# Fitting a nanobody to a putative gamma-glutamylcyclotransferase

A surface that mixes greasy side chains with acids and exposed backbone sets a binder an awkward problem: it must bury the first without leaving the others short of polar partners. This site, on a putative gamma-glutamylcyclotransferase from Sordariomycetes, was such a surface. All structures and binding effects described here were computed, and none was measured at the bench.

Target sequence: MAASSQPRPLFVYGTLRALPLLAWALTGDATKISTVEAFVHPAKVSGYARYTVNYRDYPAVIKKDDHEVDGFILLLETKSQRKKLDDFEGDLYTPTAILATLDDGTTMEADIYLWGGDFEALSTEPWELDTFIKERLEDWLDLFEGMELVGESDTE

Starting nanobody: QVQLVESGGGLVQPGGSLRLSCAASGSTLSDYIRGWYRQAPGKQRELVAHITSNGFIKYADSVKGRFTISRDNAKNTVYLQMNSLKPEDTAVYYCNEQPGPFGLGLIYLDDEYTSWGQGTQVTVSS

Computed backbone of the complex, before any changes:
Amino acid sequence: MAASSQPRPLFVYGTLRALPLLAWALTGDATKISTVEAFVHPAKVSGYARYTVNYRDYPAVIKKDDHEVDGFILLLETKSQRKKLDDFEGDLYTPTAILATLDDGTTMEADIYLWGGDFEALSTEPWELDTFIKERLEDWLDLFEGMELVGESDTE
Amino acid sequence: QVQLVESGGGLVQPGGSLRLSCAASGSTLSDYIRGWYRQAPGKQRELVAHITSNGFIKYADSVKGRFTISRDNAKNTVYLQMNSLKPEDTAVYYCNEQPGPFGLGLIYLDDEYTSWGQGTQVTVSS
Repeated sequence: MAASSQPRPLFVYGTLRALPLLAWALTGDATKISTVEAFVHPAKVSGYARYTVNYRDYPAVIKKDDHEVDGFILLLETKSQRKKLDDFEGDLYTPTAILATLDDGTTMEADIYLWGGDFEALSTEPWELDTFIKERLEDWLDLFEGMELVGESDTE
Repeated sequence: QVQLVESGGGLVQPGGSLRLSCAASGSTLSDYIRGWYRQAPGKQRELVAHITSNGFIKYADSVKGRFTISRDNAKNTVYLQMNSLKPEDTAVYYCNEQPGPFGLGLIYLDDEYTSWGQGTQVTVSS
């Protein structure tokens, strides 16, 4: 029987798709990319759109008919790992149940970080992962280097 | 625009403790970094600790294990608990607020976008 404390699958569509940042968020060490790649499964979610947040490096997803968001499903092992990502994304996003489609065509129930802020803060411009990686990722990793998340508790 | 007011500084003997407070009023950012910096006479201002709006914390190596940064969101206040104080901790302590790692891109710690308090003196002397 699988471990009873497995968290729900989590669909990520924004900055956490940058593997060094995901590695840092889960382990505190941005170089542990191979460790976090084991959790990653490419996927898509229909009925949602990803937009740039004004004056921010990160995107937001809102419900939008006839749109699709690419990303990946994280099959996390512990509730502590899930809490780390929830805390990383903060109060601007609300985990919301969705159905994701994996590359092999199968579907999986997961949570998505749905935008919980003002819609007026969203741009109509699409958010591009490659631009974030090329232009911003290093500054984010430098800022987070040596940081710790306060209040973390874990039954790993 | 945000106004930051530090309090809690003073004179203390080596090994003693102080708790600094930084109360923010006016317009504050929804995603931010708030921090404590210190400047000793003849030295450059240096980071002591900072905390992001979503709870990530960093300490300078010289204060790890002795200082604790915390916050009370209801009071819009950030604290610095300073234990086991040493003479080399003597400085003016400043609190600041700047856009978080989640906003304004490359301009964090830019003077144009950083708000500073007036500072509070901490003196550790026998």

Numbering runs sequentially along each chain, with no antibody scheme. In the starting model, the nanobody's CDR2 lay along the target's Glu145–Val150 loop, its CDR3 reached helical residues including Trp140, Leu143 and Phe144, and its CDR1 met the loop carrying Arg56. Each trial applied several swaps to the incumbent, the best design up to then.

## Trial 1: G55L, I57Y, Y108F

Together, G55L, I57Y and Y108F were predicted to weaken binding. In CDR2, Gly55 and Ile57 had made backbone hydrogen bonds with target Val150 and Glu148, while Tyr108 in CDR3 only grazed target Leu143. The variant could not be placed reliably. Leucine may have crowded the close backbone approach that glycine allowed.

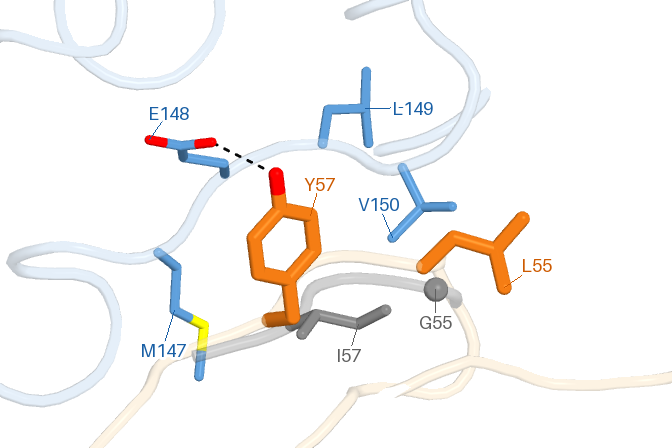
I57Y and G55L beside target Met147 to Val150, with old side chains gray, new ones orange and target residues blue. Only one of the repeated predictions is pictured each time, with dashes for its possible hydrogen bonds; the text goes by what most predictions agree on, which may be fewer bonds.

## Trial 2: D31S, L106T, Y108F

The combination of D31S, L106T and Y108F was predicted to impair binding. Asp31 in CDR1 had formed a salt bridge with target Arg56 and a hydrogen bond to target Tyr58, and Leu106 in CDR3 had rested on target Asp139. No dependable pose emerged, but serine cannot supply that charge pair, a plausible cost.

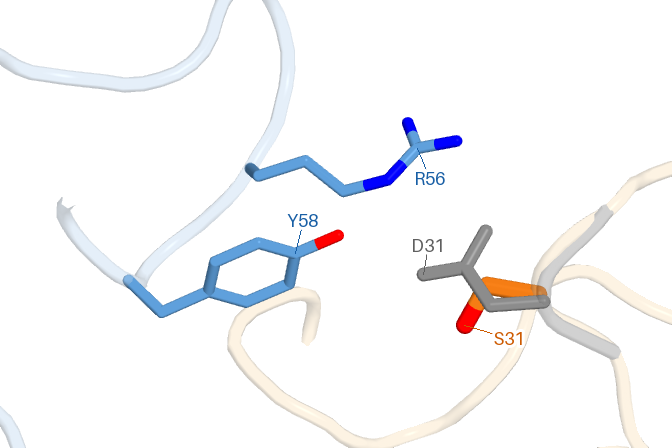
D31S, laid onto the earlier pose, with target Arg56 and Tyr58.

## Trial 3: H50T, F56Y

With H50T and F56Y, the nanobody was predicted to bind more tightly, and both swaps were kept. Tyr56 took over phenylalanine's seat among target Trp24, Phe88, Phe144, Met147 and Leu149, a hydrophobic cluster well suited to a ring. The smaller Thr50 largely withdrew from target Met147, and the binder's Lys58 gained contact with target Gly146. These modest changes do not clearly explain the gain.

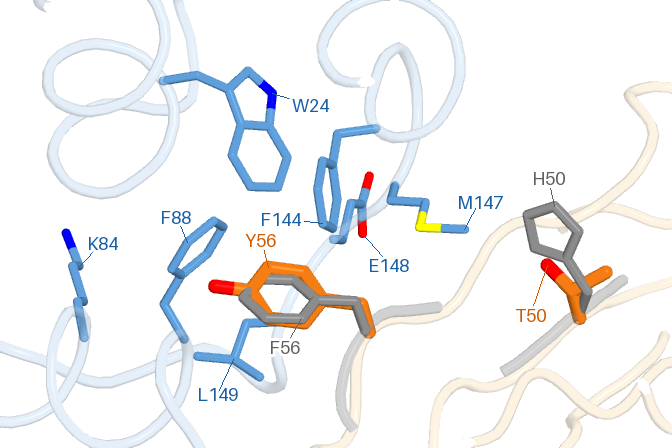
F56Y and H50T with target Trp24, Phe88, Phe144, Met147 and Leu149.

## Trial 4: N54D, P101I, L104K

N54D, P101I and L104K were predicted to diminish binding sharply, leaving no trustworthy pose. Asn54 in CDR2 had hydrogen-bonded to the backbone of target Asp87 and Phe88; aspartate lacks its donor and brings a negative charge to an acidic stretch. In CDR3, Pro101 had touched target Leu143 and Phe144, and Leu104 had lain against target Tyr55 and Arg56, where lysine might be repelled.

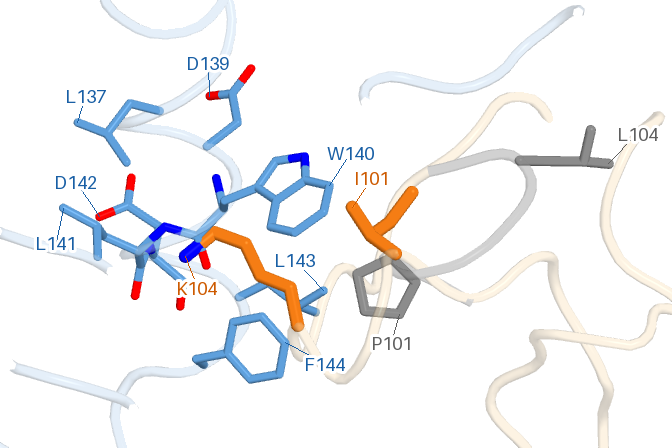
L104K and P101I, laid onto the earlier pose, with target Trp140, Leu143 and Phe144.

## Trial 5: T50H, Y56L, F102G

Combining T50H, Y56L and F102G was predicted to weaken binding greatly. The docking became uncertain after the loss of the rings of Tyr56 and Phe102, both of which had covered target Phe88 and Phe144. Less hydrophobic burial is a likelier cause than the return of the original His50.

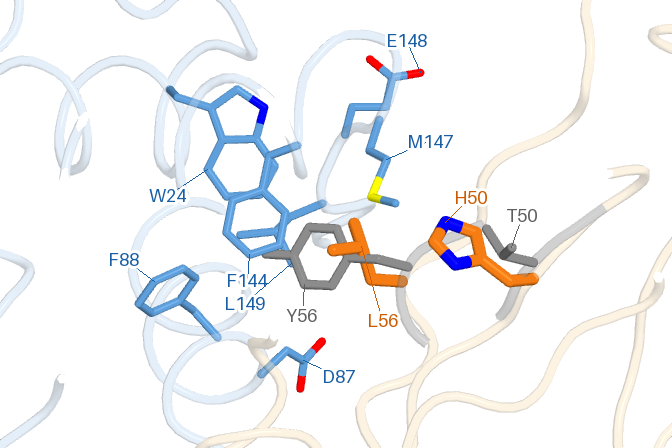
Y56L and T50H with target Trp24, Phe88, Phe144 and Met147.

## Trial 6: Y56K, K58R, Y108F

Y56K, K58R and Y108F produced a design predicted to bind far more weakly, with no settled pose. Lysine offered a charge to the hydrophobic cluster where Tyr56 had sat, probably a poor exchange. Arginine may also have disturbed Lys58's hydrogen bond to the backbone of target Glu145. Tyr108 had no lasting contact to lose.

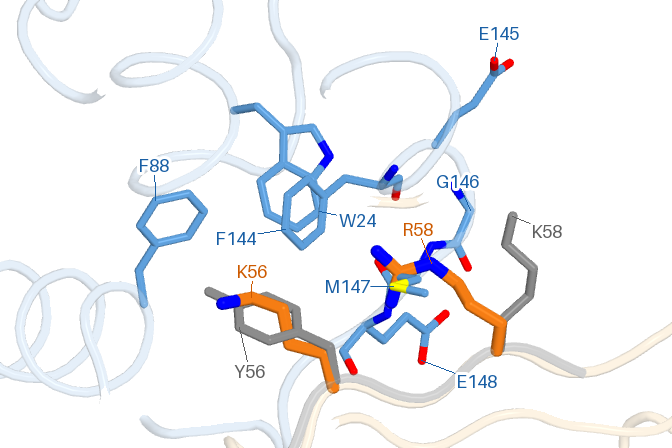
Y56K and K58R, laid onto the earlier pose, with target Phe88, Phe144, Glu145 and Met147.

## Trial 7: N54R, G55F, Y56V

The CDR2 swaps N54R, G55F and Y56V were predicted to diminish binding. Arg54 found a salt bridge with target Glu89 but lost asparagine's bond to target Asp87. Phe55 leaned on that aspartate, and the short Val56 no longer reached target Leu149. The binder shifted, and its Thr52 and Lys58 lost contacts along the target's Glu145–Met147 stretch, apparently outweighing the new ones.

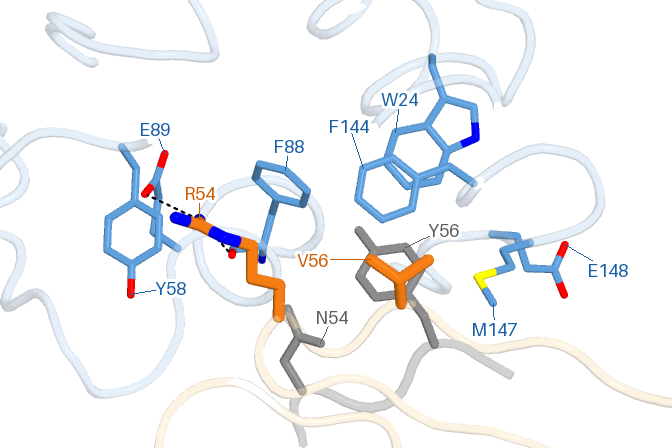
Y56V and N54R with target Trp24, Phe88, Glu89 and Phe144.

## Trial 8: P101G, I107L, Y108R

In CDR3, P101G, I107L and Y108R were predicted to boost binding, and all entered the incumbent. The pose moved: where Pro101 had touched target Leu143 and Phe144, Gly101 made a backbone hydrogen bond with target Asp57. Glycine's flexibility and free amide NH may have allowed this. Leu107 also settled against target Asp139, so the credit cannot be assigned, although Arg108 made no persistent contact.

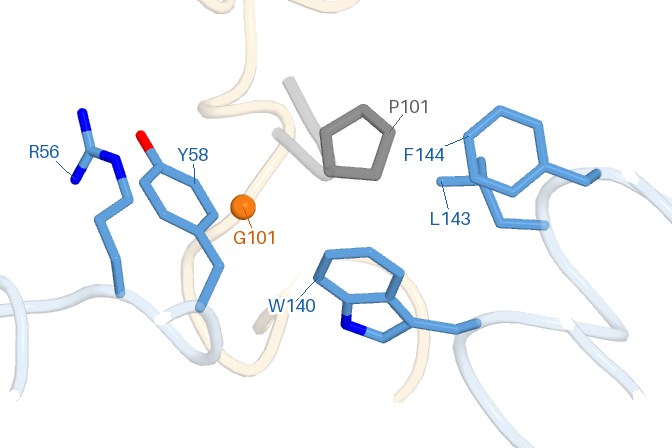
P101G with target Arg56, Tyr58, Trp140, Leu143 and Phe144.

## Trial 9: N54R, Q98R

Pairing N54R with Q98R was predicted to impair binding severely. Arg54 bonded to the backbone of target Phe88 and Glu89 instead of Asp87 and Phe88, while position 98 in CDR3 stayed off the target. The binder's Asp31 lost its salt bridge with target Arg56, and its Leu106 left target Leu143, suggesting that the disturbance spread.

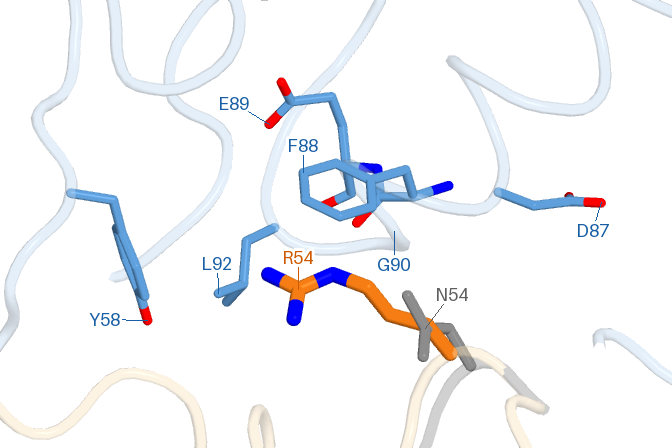
N54R with target Asp87, Phe88, Glu89 and Gly90.

## Trial 10: Y56L, G101P, R108Y

Y56L, G101P and R108Y were predicted to weaken binding markedly, and no reliable complex was found. The swaps removed the ring from the target's hydrophobic cluster and stiffened the backbone that had bonded to target Asp57. Either could have mattered; Arg108 had been clear of the interface.

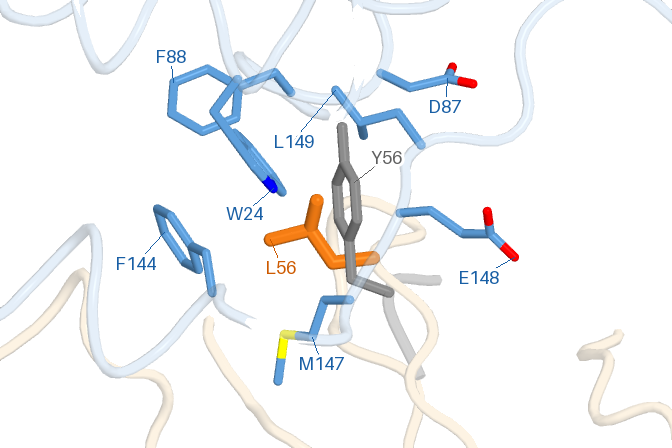
Y56L with target Trp24, Phe88, Phe144, Met147 and Leu149.

## Trial 11: D31Q, T50N, F102E

With D31Q, T50N and F102E, the design was predicted to bind much more weakly. Neutral Gln31 gave up the bonds to target Arg56 and Tyr58, and Asn50 only brushed the surface. Phe102 had lain on target Tyr55, whereas Glu102 ended up against target Glu89, acid beside acid. In the shifted pose, the binder's Gly101 lost its bond to target Asp57 and its Arg108 approached the like-charged target Arg136.

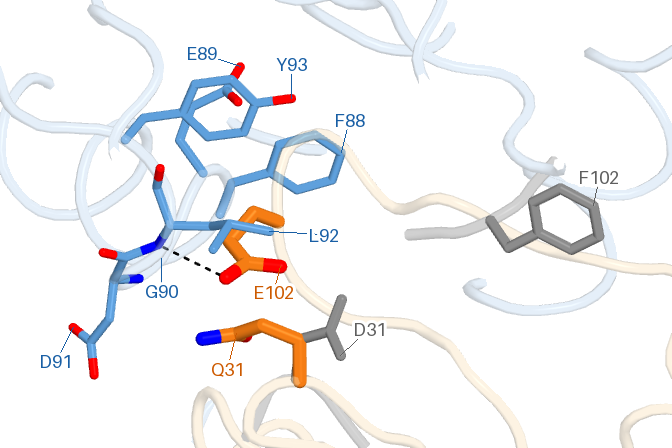
F102E and D31Q with target Phe88 to Tyr93, the old binder laid onto the new pose.

## Trial 12: I57Y, G103T, L107E

I57Y, G103T and L107E were predicted to strengthen binding and were carried forward. Tyr57 kept the backbone bond to target Glu148, added a further hydrogen bond to it, and spread across Glu148, Leu149 and Val150, where isoleucine had covered only Val150. In CDR3, Thr103 retained the backbone's bond to target Arg136 and added contact with target Leu143, while Glu107 let go of target Asp139. So I57Y, also present in trial 1, was tolerable in different company.

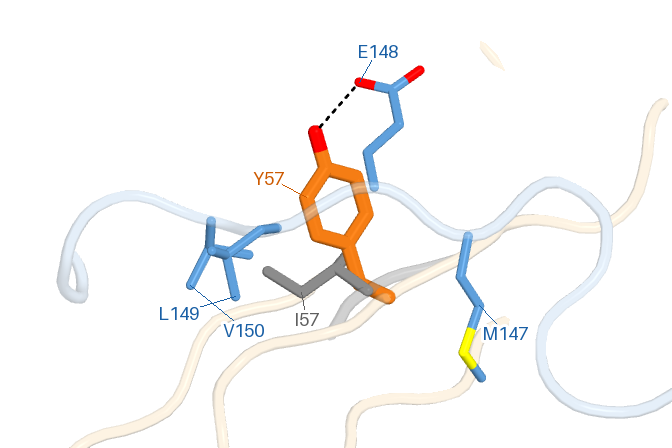
I57Y with target Met147, Glu148, Leu149 and Val150.

## Trial 13: Y57I, G101P

The reversions Y57I and G101P were predicted to diminish binding steeply. Ile57 kept only the backbone bond to target Glu148 and the contact with target Val150. Pro101 moved to target Leu143, leaving the binder's Phe102 to bond with target Asp57. As the pose shifted, the binder's Asn54 lost its bond to target Asp87.

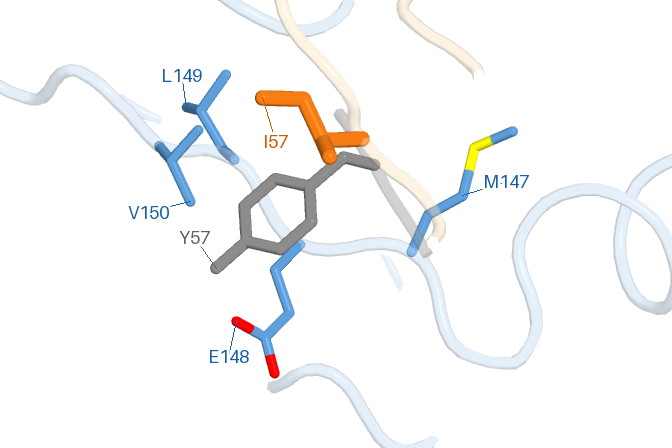
Y57I with target Met147 to Val150.

## Trial 14: I33W, Y57G, G101N

Taken together, I33W, Y57G and G101N were predicted to impair binding heavily. Trp33 in CDR1 extended from target Leu143 to Met147, but Gly57 held only its backbone bond to target Glu148. Asn101 lost the bond to target Asp57, and the binder's Thr103 came away from target Arg136 and Leu143. Even a flexible side chain at 101 may obstruct a close approach.

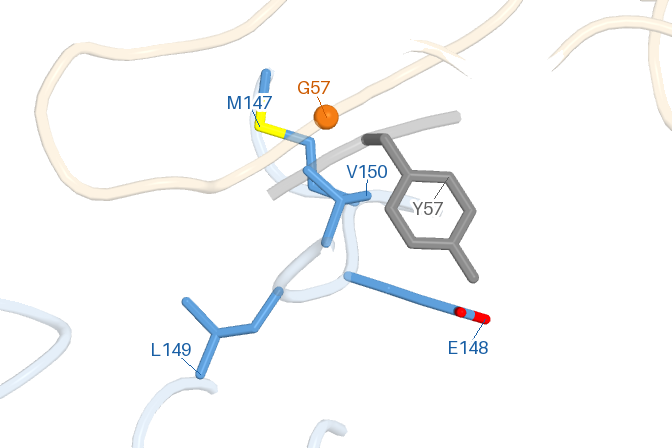
Y57G with target Glu148, Leu149 and Val150.

## Trial 15: G101P, L104F

G101P with L104F was predicted to weaken binding substantially. Pro101 traded the bond to target Asp57 for contact with target Trp140, Leu143 and Phe144. Phe104, replacing a leucine that merely skimmed target Arg136, engaged target Tyr55, which the binder's Phe102 lost. With Arg108 also nearing target Arg136, the extra hydrophobic contact seemingly could not pay for the rearranged CDR3.

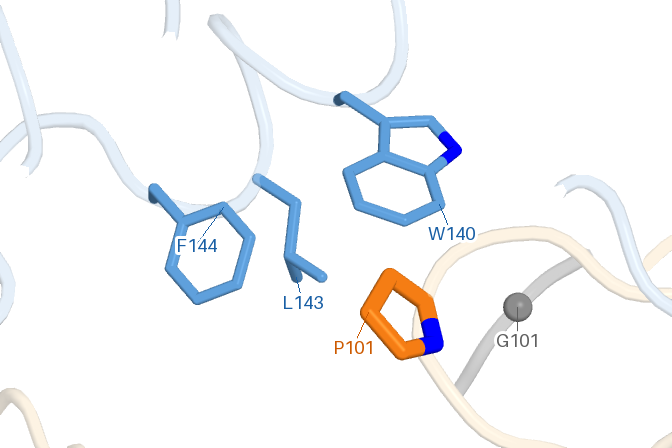
G101P with target Trp140, Leu143 and Phe144, the old binder laid onto the new pose.

## Trial 16: N54K, L106V

The variant carrying N54K and L106V was predicted to bind far more weakly. Lys54 lay against target Gly90 without asparagine's bonds to the target backbone, and the shorter Val106 lost target Leu143. The binder moved, and its Asp31 parted from target Arg56, Tyr58 and Leu92. A positive charge was apparently no substitute for a well-placed amide.

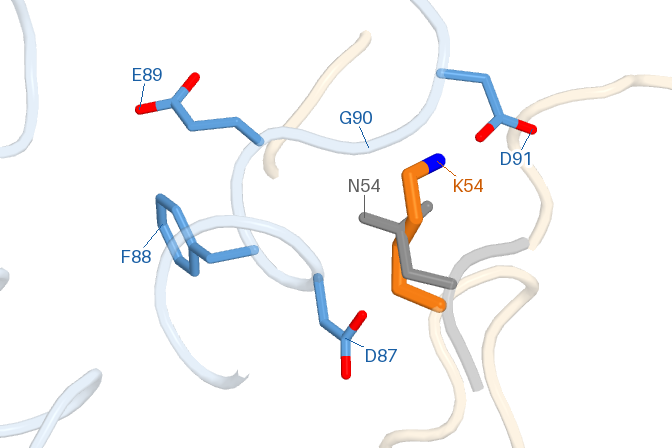
N54K with target Asp87 to Asp91.

## Trial 17: N54R, Y57I, L104F

N54R, Y57I and L104F were predicted to diminish binding greatly, and the pose was left unresolved. The swaps replaced the amide bonded to target Asp87 and Phe88, removed the ring covering target Glu148 to Val150, and enlarged a marginal CDR3 residue. Their separate costs are unknown.

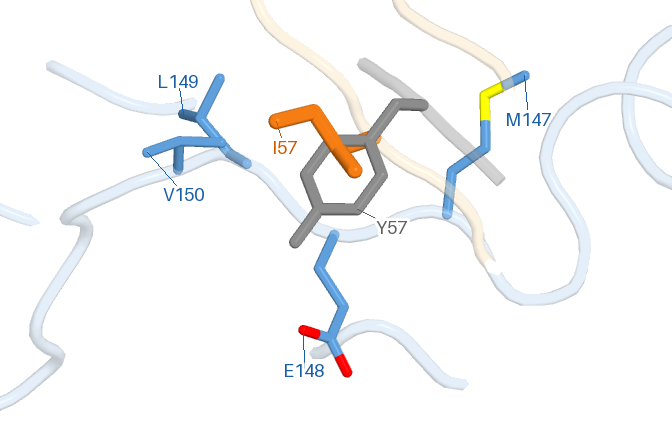
Y57I beside target Glu148, Leu149 and Val150.

## Trial 18: N54R, Y57I, T103G

Finally, N54R, Y57I and T103G were predicted to impair binding strongly. Arg54 bonded to target Phe88 but not Asp87, Ile57 covered less of the target loop, and Gly103 lost its hold on target Arg136 and Leu143. The binder's Lys58 and Leu106 also disengaged from that leucine, so the interface thinned in several places.

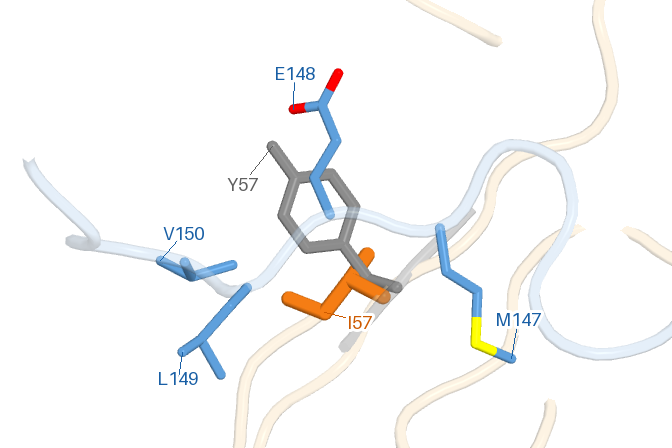
Y57I alongside target Met147 to Val150.

## What this target wants from a binder

The best design came from trial 12 and carried H50T, F56Y, I57Y, P101G, G103T, L107E and Y108R. It was predicted to bind far more tightly than the start, with a confidently modelled interface.

Final nanobody: QVQLVESGGGLVQPGGSLRLSCAASGSTLSDYIRGWYRQAPGKQRELVATITSNGYYKYADSVKGRFTISRDNAKNTVYLQMNSLKPEDTAVYYCNEQPGGFTLGLERLDDEYTSWGQGTQVTVSS

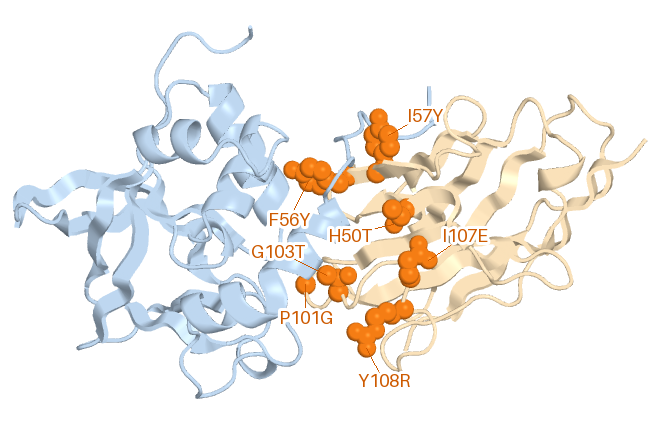
The final complex, with the target pale blue, the binder pale orange and side chains that differ from the start as orange spheres.

Because the swaps came in groups, preferences at single positions remain inferences. In CDR2, the predictions favor an aromatic ring at 56 for the target's hydrophobic cluster and tyrosine at 57 along target Glu148 to Val150. Beside them, they favor asparagine at 54, glycine at 55 and lysine at 58, all hydrogen-bonding to target backbone. In CDR1, they favor aspartate at 31 opposite target Arg56. In CDR3, they favor glycine at 101 against target Asp57 and a ring at 102 on target Tyr55 and Arg56, with Thr103 and Leu106 joining CDR1's Ile33 around target Leu143.

The predictions argue against charged residues at 54, however inviting the nearby acids look, and against losing the charge at 31, stripping the rings from 56, 57 or 102, or replacing Gly101.